# Fitting a nanobody to the helical face of a DUF1844 protein

The site on this bacterial DUF1844 domain-containing protein poses a problem of mixed chemistry. Its helices expose leucine, valine and methionine among serines, threonines and acidic residues, so a binder must cover greasy surface without stranding polar groups. Everything said here about binding, structures and outcomes alike, comes from computed predictions rather than measurements.

Target sequence: MTEKDSPVSIDFSTFAVSLGSAALMGLGLAKNPATGNFEKNLDSAKLHIDLLTMLKEKTKGNLTKEEEELLNALLYDTKMRYVEVVKGESKEETKAK

Starting nanobody: DVQLVESGGGLVQAGGSLGLSCAASGTFLIYASVGWYRQAPGKQREMVATSLITVKINYADSAKGRFTISRDNAKNTVYLQMNSLKPEDTAVYYCNYVEYVPGQPSLSYWGQGTQVTVSS

Predicted structure:
């Protein structure tokens, strides 16, 4: 039984996760579900990580402990993956120069 | 196309253990919400365990201390380890996957279910 039309409840945590998912799509690590394709775009990945960072600043003192832990985990994971991807591309750029 | 296939169900005696698997294809599980639900005959489907990333994990009161949800992102597989099984755990168990993408409605997918039968 597969259902596509019943969203789960929308809250801060699922919103933050959606931004993390967009960051992964920009890193080339997840498909865009609207197109079914990998669509790597490092500028878009950075933008979504910056959006998560802005959310952390704007919500300081206003999150439950669970929400804060989730946001911090998303930021840590997306930033770590961003560095790994950029580091791989920097090695490729250095070779080309 | 997300496709979810549960496996691992079967007949087990009370007090026993059983591990369920849910293989997902066509997607990347890291930031999906994953969950296990169950439906016994004549009852509504109920949540057993959910996981949003490895941080936000919830269990039904009936499952706490006995069941463990986990995921292996390299295999795109979600697991439910069930210990200390009781006849009341008899049900069809379904895995659930929810994708969240900005600017789009969230997408919820369900597997076909796997039967768990716990005899006394």
């Amino acid at each position: 039984m597969t259902e596509k039309d019943s969203p789960v409840s929308i809250d801060f945590s699922t919103f933050a996760v959606s931004l993390g998912s967009a960051a992964l799509m920009g890193l080339g690590l997840a498909k865009n579900p609207a197109t079914g394709n990998f669509e790597k775009n490092l500028d878009s990945a950075k933008l979504h990580i910056d959006l998560l960072t802005m959310l952390k600043e704007k919500t300081k003192g206003n999150l439950t402990k669970e929400e804060e832990e989730l946001l911090n985990a998303l930021l840590y994971d997306t930033k770590m993956r961003y560095v790994e991807v950029v580091k791989g591309e920097s090695k490729e750029e250095t070779k080309a120069k | 196309d997300v496709q979810l296939v549960e496996s691992g169900g079967g007949l087990v005696q009370a007090g026993g253990s059983l591990g369920l698997s849910c293989a997902a294809s066509g997607t990347f599980l890291i930031y999906a919400s994953v969950g296990w639900y169950r439906q016994a005959p004549g009852k509504q489907r109920e949540m057993v365990a959910t996981s949003l990333i490895t941080v936000k994990i919830n269990y039904a009161d009936s499952a706490k201390g006995r069941f463990t949800i986990s995921r292996d992102n390299a295999k795109n597989t979600v697991y439910l380890q069930m210990n200390s099984l009781k006849p009341e755990d008899t049900a069809v168990y379904y895995c659930n996957y929810v994708e969240y993408v900005p600017g789009q409605p969230s997408l919820s997918y369900w597997g076909q279910g796997t039967q768990v039968t716990v005899s006394s």

Numbering is sequential along each chain, not by antibody convention. Each round mutates the best nanobody so far, called the reference, and is judged against it.

## CDR3 on the target's first helix

Round 1 combines Y100F and P102G. Binder Y100 lies across target V8, T14, V17 and S18, its backbone hydrogen-bonded to S21, while P102 rests on target S18, L19 and A22. The model says the pair weakens the interface. No reliable placement emerges, so we can only suspect the missing hydroxyl or a loop loosened by glycine.

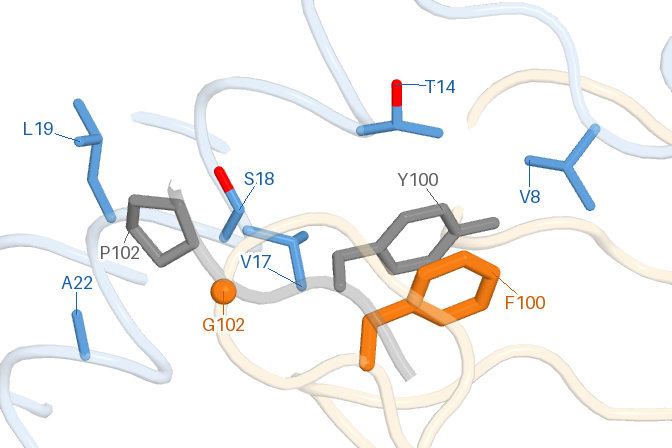
Y100F and P102G near target V8, T14, V17, S18, L19 and A22, with old side chains gray, new ones orange and target residues blue. Here and below, any dashes link polar atoms that lie close in one sampled model; a bond that most other predictions lack is treated as absent in the text.

Round 2 pairs Y100G, removing that same ring, with E99D, shortening an acid that grazes target P33. The variant shows poorer predicted binding and cannot be placed with confidence. Losing the aromatic surface seems the likelier cause.

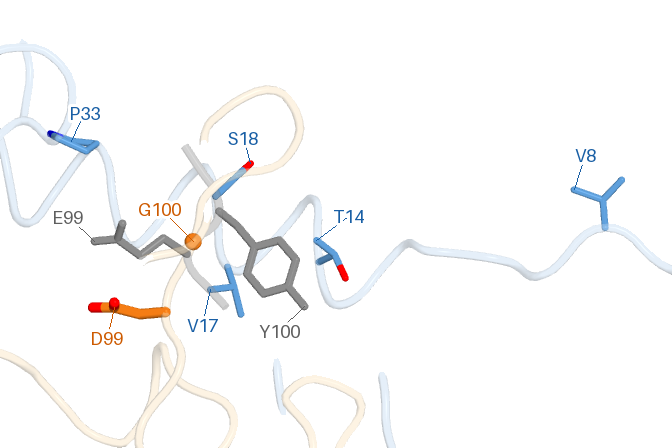
Y100G and E99D beside target V8, T14, V17, S18 and P33.

Round 3 makes S106N and L107T. Both original residues brush target K4, and S106 also reaches target V8. This variant is predicted to bind worse. Its position is uncertain, and such faint starting contacts do not explain the result.

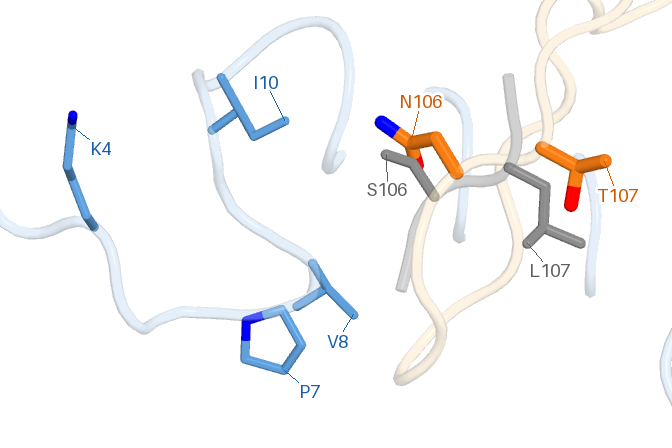
S106N and L107T with target K4, P7, V8 and I10.

## CDR2 and the CDR1 edge

Round 4 brings L52S and K56H. Binder L52 covers target S13, V17 and L70, while K56 forms a salt bridge to target D11, hydrogen-bonds to S13 and leans on E66. The modelled interface weakens, and the starting design remains the reference. No trustworthy arrangement is found, but serine plausibly leaves greasy surface uncovered, and histidine lacks lysine's reach and dependable charge.

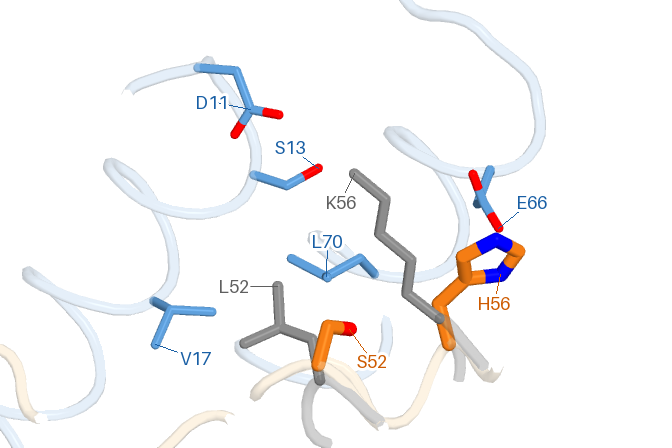
K56H and L52S, laid onto the earlier design's pose, with target D11, S13, V17, E66 and L70.

Round 5 tries F28N and I53L, where the phenylalanine touches target L29 and the isoleucine touches target L74. The variant shows far better predicted binding and becomes the reference.

Binder N28 now sits against target L24 and A30, and L53 spans target L70 and L74. Nearby, the binder's G26 backbone and T27 gain hydrogen bonds to target K31, and binder I30 meets target R81. The smaller asparagine may let CDR1 settle closer while leucine fits the helix better, but their contributions cannot be separated.

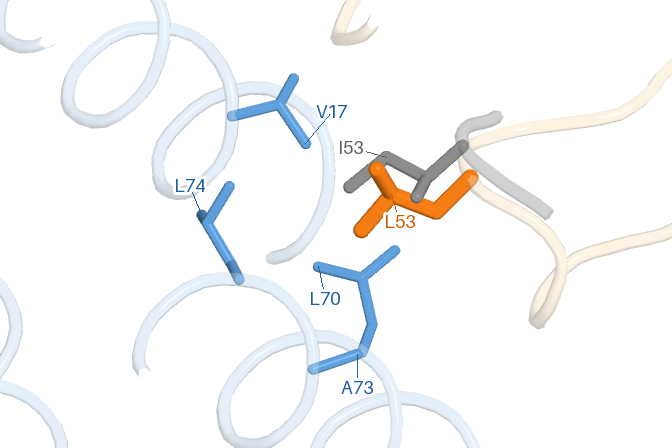
I53L among target V17, L70, A73 and L74.

Round 6 makes G26D and Y109F. The glycine supplies that backbone bond to target K31, and the tyrosine skims target P33. This variant is predicted to bind far worse. D26 hardly reaches the lysine, binder T27 loses its hold on it, and F109 has no lasting partner. An acid beside a lysine looks attractive, but the loop may need glycine's backbone freedom.

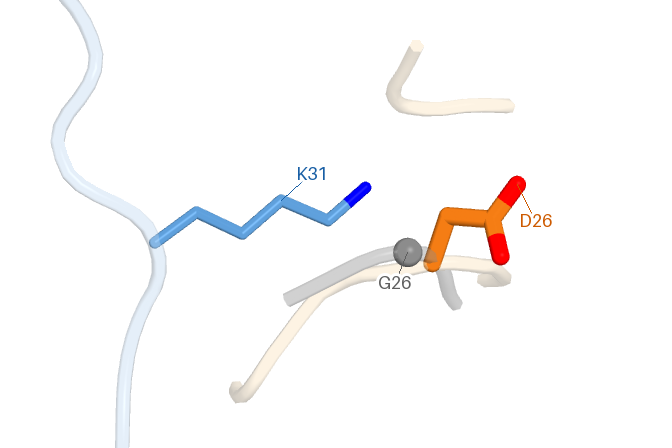
G26D next to target K31.

Round 7 combines T27V and Y100N. Binder T27 hydrogen-bonds to the backbone of target K31, and Y100 covers target T14, V17 and S18. The model says these mutations greatly weaken the interface, and it offers no dependable placement. Valine lacks threonine's hydroxyl and asparagine lacks the ring's breadth, so either could be responsible.

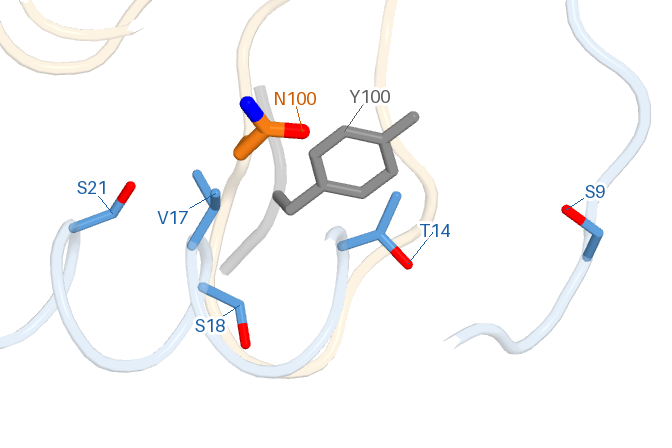
Y100N with target S9, T14, V17, S18 and S21.

Round 8 introduces L29N and V101L. The binder's L29 has no consistent contact, while V101 lies on target M25 and P33. The variant shows better predicted binding, and both mutations are carried forward.

Binder N29 hydrogen-bonds to target S21, and L101 keeps the valine's partners. Binder N28 now bonds to the backbone of target L29 and K31 and touches F38, while binder G26 and T27 release their bonds. The gain may come from this rearranged polar network, from leucine's greater reach, or from both.

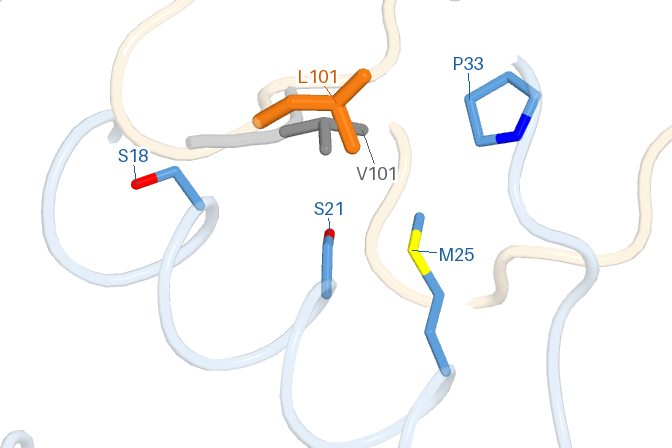
V101L against target S18, S21, M25 and P33.

## The center of the site, around target V17 and S21

Round 9 makes G26Q, N29T, V55L and Y100L. Binder G26 grazes target K31, N29 bonds to target S21, V55 rests on target E69 and L70, and Y100 occupies its usual patch. The variant is expected to bind worse.

Q26 stays marginal, L55 keeps only target L70, and L100 still covers target T14, V17 and S18. The bonds to target S21 disappear, as does the binder's N28 network. Extra nonpolar contacts elsewhere apparently cannot compensate.

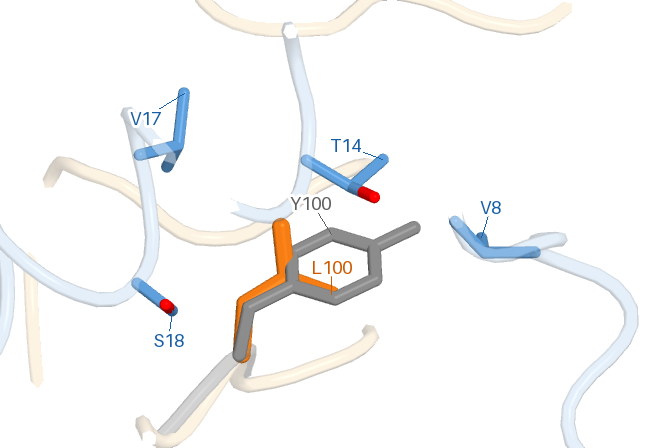
Y100L over target V8, T14, V17 and S18.

Round 10 pairs N28L, at the asparagine holding the target's loop backbone, with L52M, at the leucine on target V17 and L70. The computed interface is weaker. L28 finds no stable partner, and M52 lies over target S13, T14 and V17. Binder K56 also loses its salt bridge and Y100 its backbone bond. Leucine's inability to make side-chain hydrogen bonds is probably part of the cost.

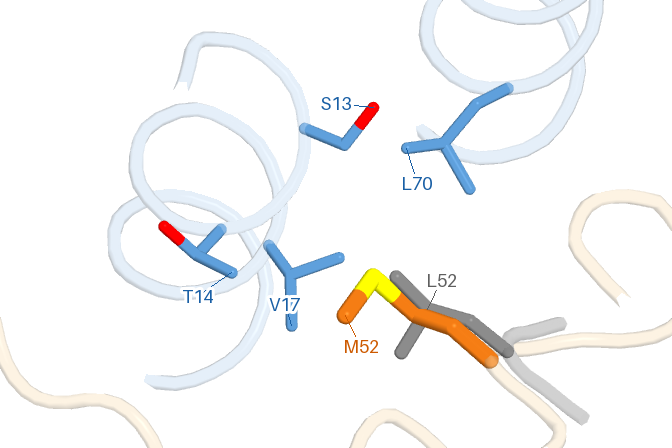
L52M beside target S13, T14, V17 and L70.

Round 11 tries L53G and Y100M, replacing the leucine on target L70 and L74 and the ring on target T14, V17 and S18. The variant shows poorer predicted binding. G53 merely brushes target V17, while M100 keeps the patch without the backbone bond to target S21. Uncovering the target's leucines is a likely penalty.

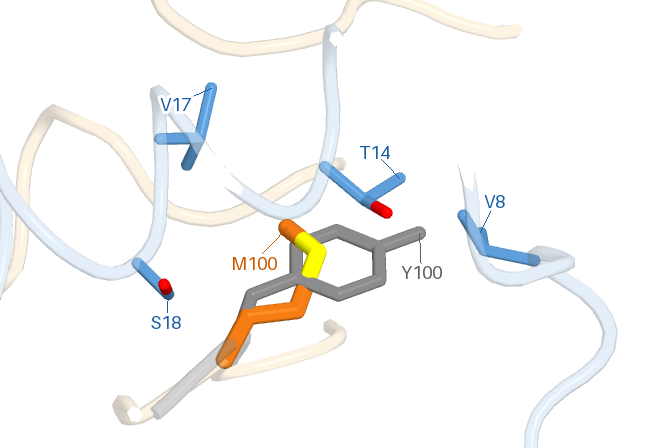
Y100M with target V8, T14, V17 and S18.

Round 12 makes Y31F and the reversion L101V. Binder Y31 nestles among target G20, L24, L74, D77 and T78, hydrogen-bonding to D77, and L101 covers target M25 and P33. The variant is predicted to bind worse.

F31 preserves the packing but not the hydrogen bond, and V101 retains only target P33. These tidy losses suggest that the hydroxyl, the longer aliphatic chain or both are useful.

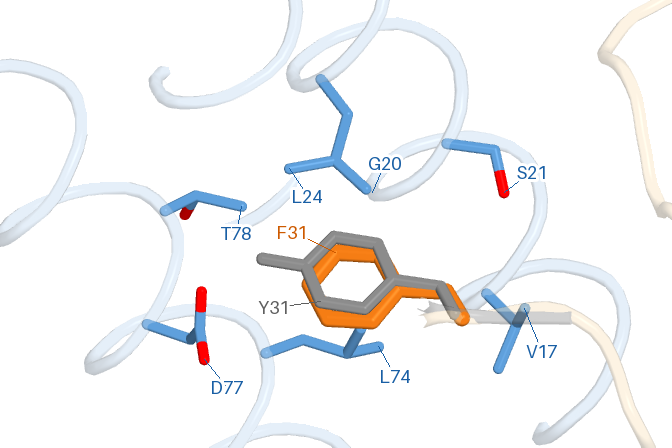
Y31F among target G20, L24, L74, D77 and T78.

Round 13 combines Y31I, in that same pocket, with E99Y, at an acid lightly touching target M25 and P33. The model says the interface weakens sharply. I31 reaches only target L24, Y99 settles on target P33, and the nanobody shifts, losing its N28 network. A short branched chain probably cannot hold the position that the ring sets.

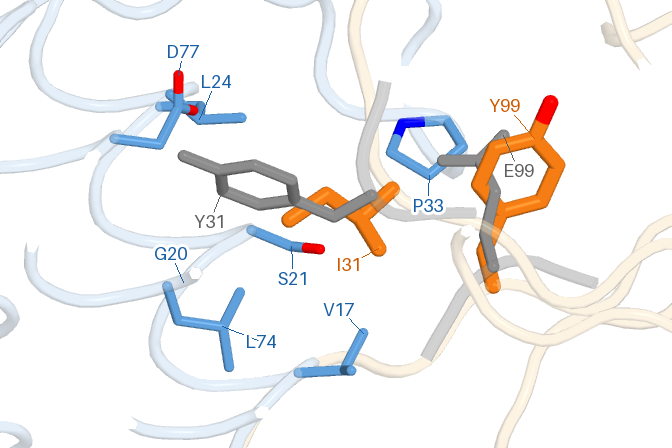
Y31I and E99Y with target G20, L24, P33, L74 and D77.

Round 14 brings G26L, N29W, V55N and Y100H. The original residues respectively graze target K31, bond to S21, touch E69 and L70, and cover T14, V17 and S18. The variant shows poorer computed binding.

H100 keeps the tyrosine's contacts, but L26 and W29 engage nothing steadily, and N55 loses target E69. Binder N28 gives up its hydrogen bonds, although T27 recovers its own. The contacts point toward a disturbed CDR1, without isolating a culprit.

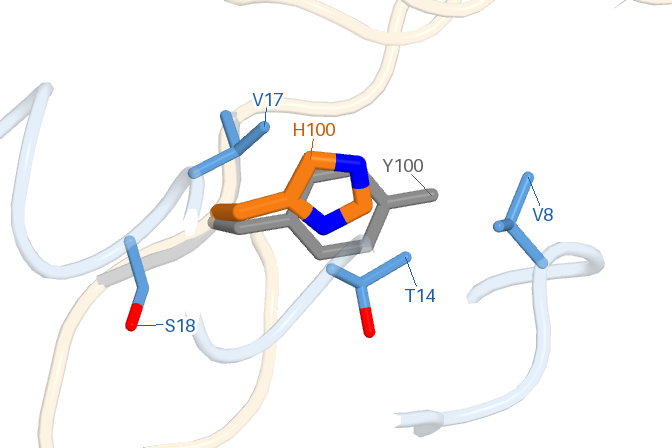
Y100H over target V8, T14, V17 and S18.

## The CDR3 tip and target M25

Round 15 makes N28R and P102Q. The asparagine holds the target's L29 and K31 backbone, and the proline sits on target S18, L19 and A22. The variant is predicted to bind far worse.

R28 only skims target L29 and A30. Q102 touches target L19 and gains a hydrogen bond to H48, but binder Y100 loses its bond to target S21. The new bond seems a poor exchange for asparagine's fit and proline's rigidity.

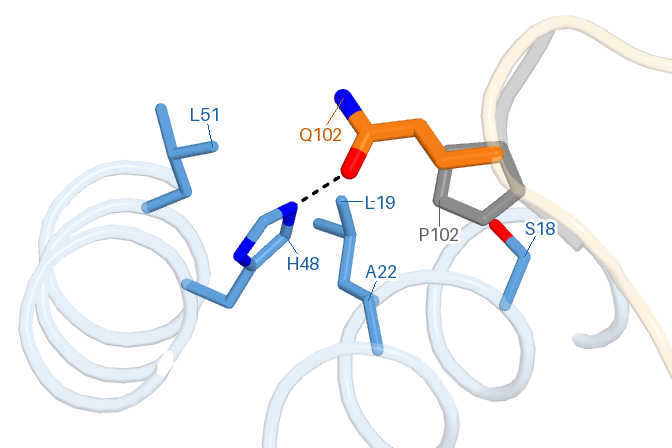
P102Q near target S18, L19, A22, H48 and L51.

Round 16 pairs L101E with Y109V. The leucine covers target M25 and P33, and the tyrosine just reaches that proline. The modelled interface is much weaker. E101 makes only glancing contacts and V109 none that persist, while binder K56 loses its salt bridge and L107 leaves target P33. A carboxylate is probably costly to strip of water against this nonpolar patch.

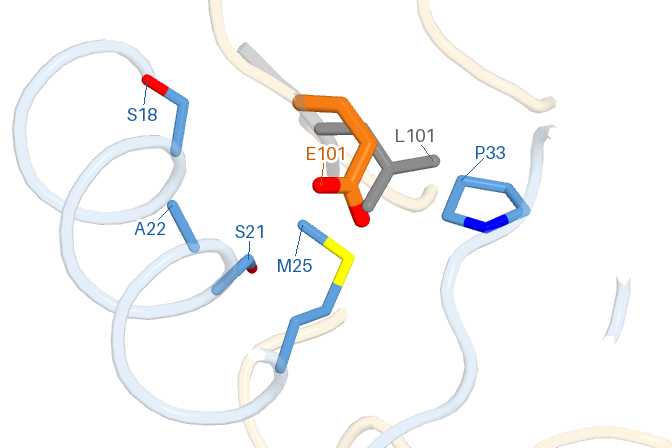
L101E beside target S18, S21, A22, M25 and P33.

## CDR2 and its surroundings

Round 17 tries L53W and L107M, replacing the leucine on target L70 and L74 and the one on target P33. The variant shows poorer predicted binding. M107 keeps its partner, but W53 leaves target L70 to lie on A73, L74 and D77. Binder N28 loses target F38, and Y100 loses its backbone bond, so the bulky indole may be nudging the other loops.

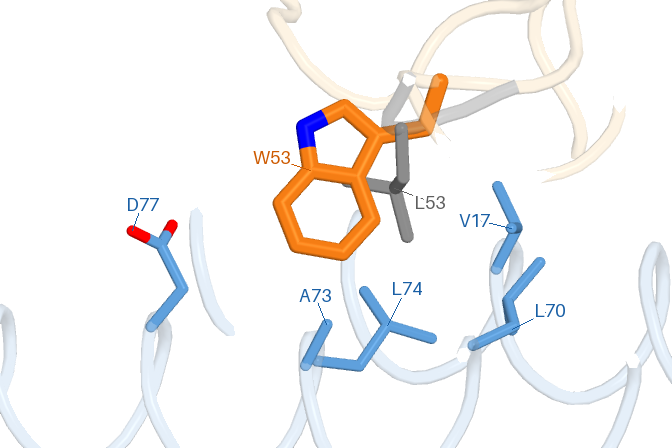
W53 from the L53W mutation along target L70, A73, L74 and D77.

Round 18 makes I30W and L52Q. Binder I30 lightly contacts target L24, D77 and R81, while L52 covers target V17 and L70. The variant is expected to bind worse. W30 lies more firmly on target L24 and R81, but Q52 only brushes its surroundings, and binder K56 trades target E66 for a bond to S13. A polar amide seems ill suited to position 52.

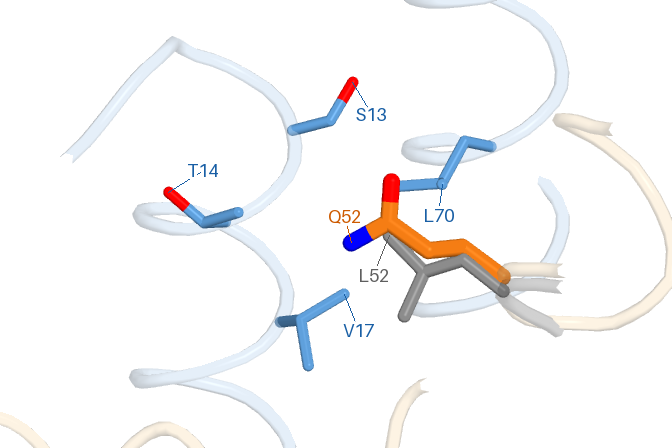
L52Q with target S13, T14, V17 and L70.

Round 19 combines S33Q, L52I, E99I and S108N. Neither serine has a regular partner, L52 covers target V17 and L70, and E99 grazes target M25 and P33. The model says this set strengthens the interface, and it becomes the reference.

Binder Q33 hydrogen-bonds to the backbone of target P7, and N108 rests on target P7 and V8. I52 keeps target V17, while I99 has no steady contact. Binder K56 switches its salt bridge from target D11 to E66, V98 gains target V8, and P102 loses target L19. A better grip on the target's N-terminal segment is a plausible explanation, though no single mutation can be credited.

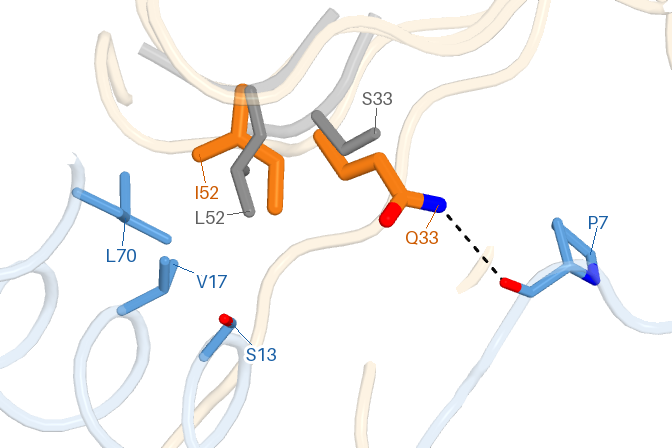
L52I and S33Q with target P7, S13, V17 and L70.

## The interface as a whole

The best design is that of round 19, carrying F28N, L29N, S33Q, L52I, I53L, E99I, V101L and S108N. It is predicted to bind far better than the start, with a confidently modelled interface.

Final nanobody: DVQLVESGGGLVQAGGSLGLSCAASGTNNIYAQVGWYRQAPGKQREMVATSILTVKINYADSAKGRFTISRDNAKNTVYLQMNSLKPEDTAVYYCNYVIYLPGQPSLNYWGQGTQVTVSS

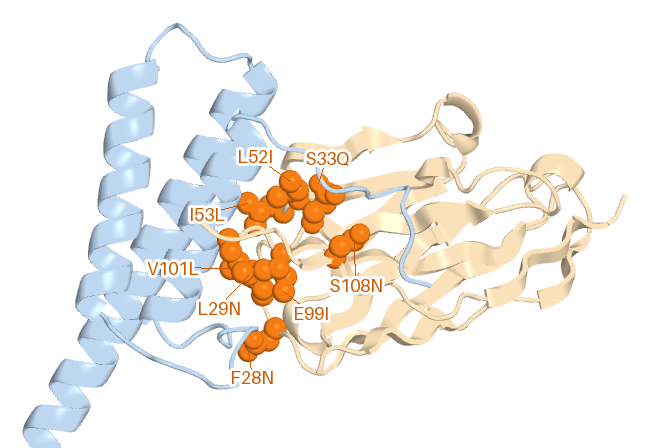
The final complex, with the target pale blue, the binder pale orange and side chains that differ from the start as orange spheres.

Because every round changes several residues, preferences at single positions remain inferences. In CDR1, the predictions favor asparagines at 28 and 29, bonding to the target's loop backbone and S21, and tyrosine at 31, filling the space between helices while bonding to target D77. In CDR2 they favor moderate aliphatic chains: isoleucine at 52 on target V17, leucine at 53 on target L70 and L74, and valine at 55, with lysine at 56 near a target acid.

In CDR3 they favor tyrosine at 100 across target T14, V17 and S18, leucine at 101 on target M25 and P33, and proline at 102. Amide side chains at binder positions 33 and 108 extend the modelled interface to target P7 and V8.

The predictions disfavor replacing binder G26, putting large residues at 28 or 29, polar ones at 52, glycine or tryptophan at 53, or an acid at 101. They favor side chains sized to each greasy patch, with hydrogen-bonding partners for the polar groups beside it.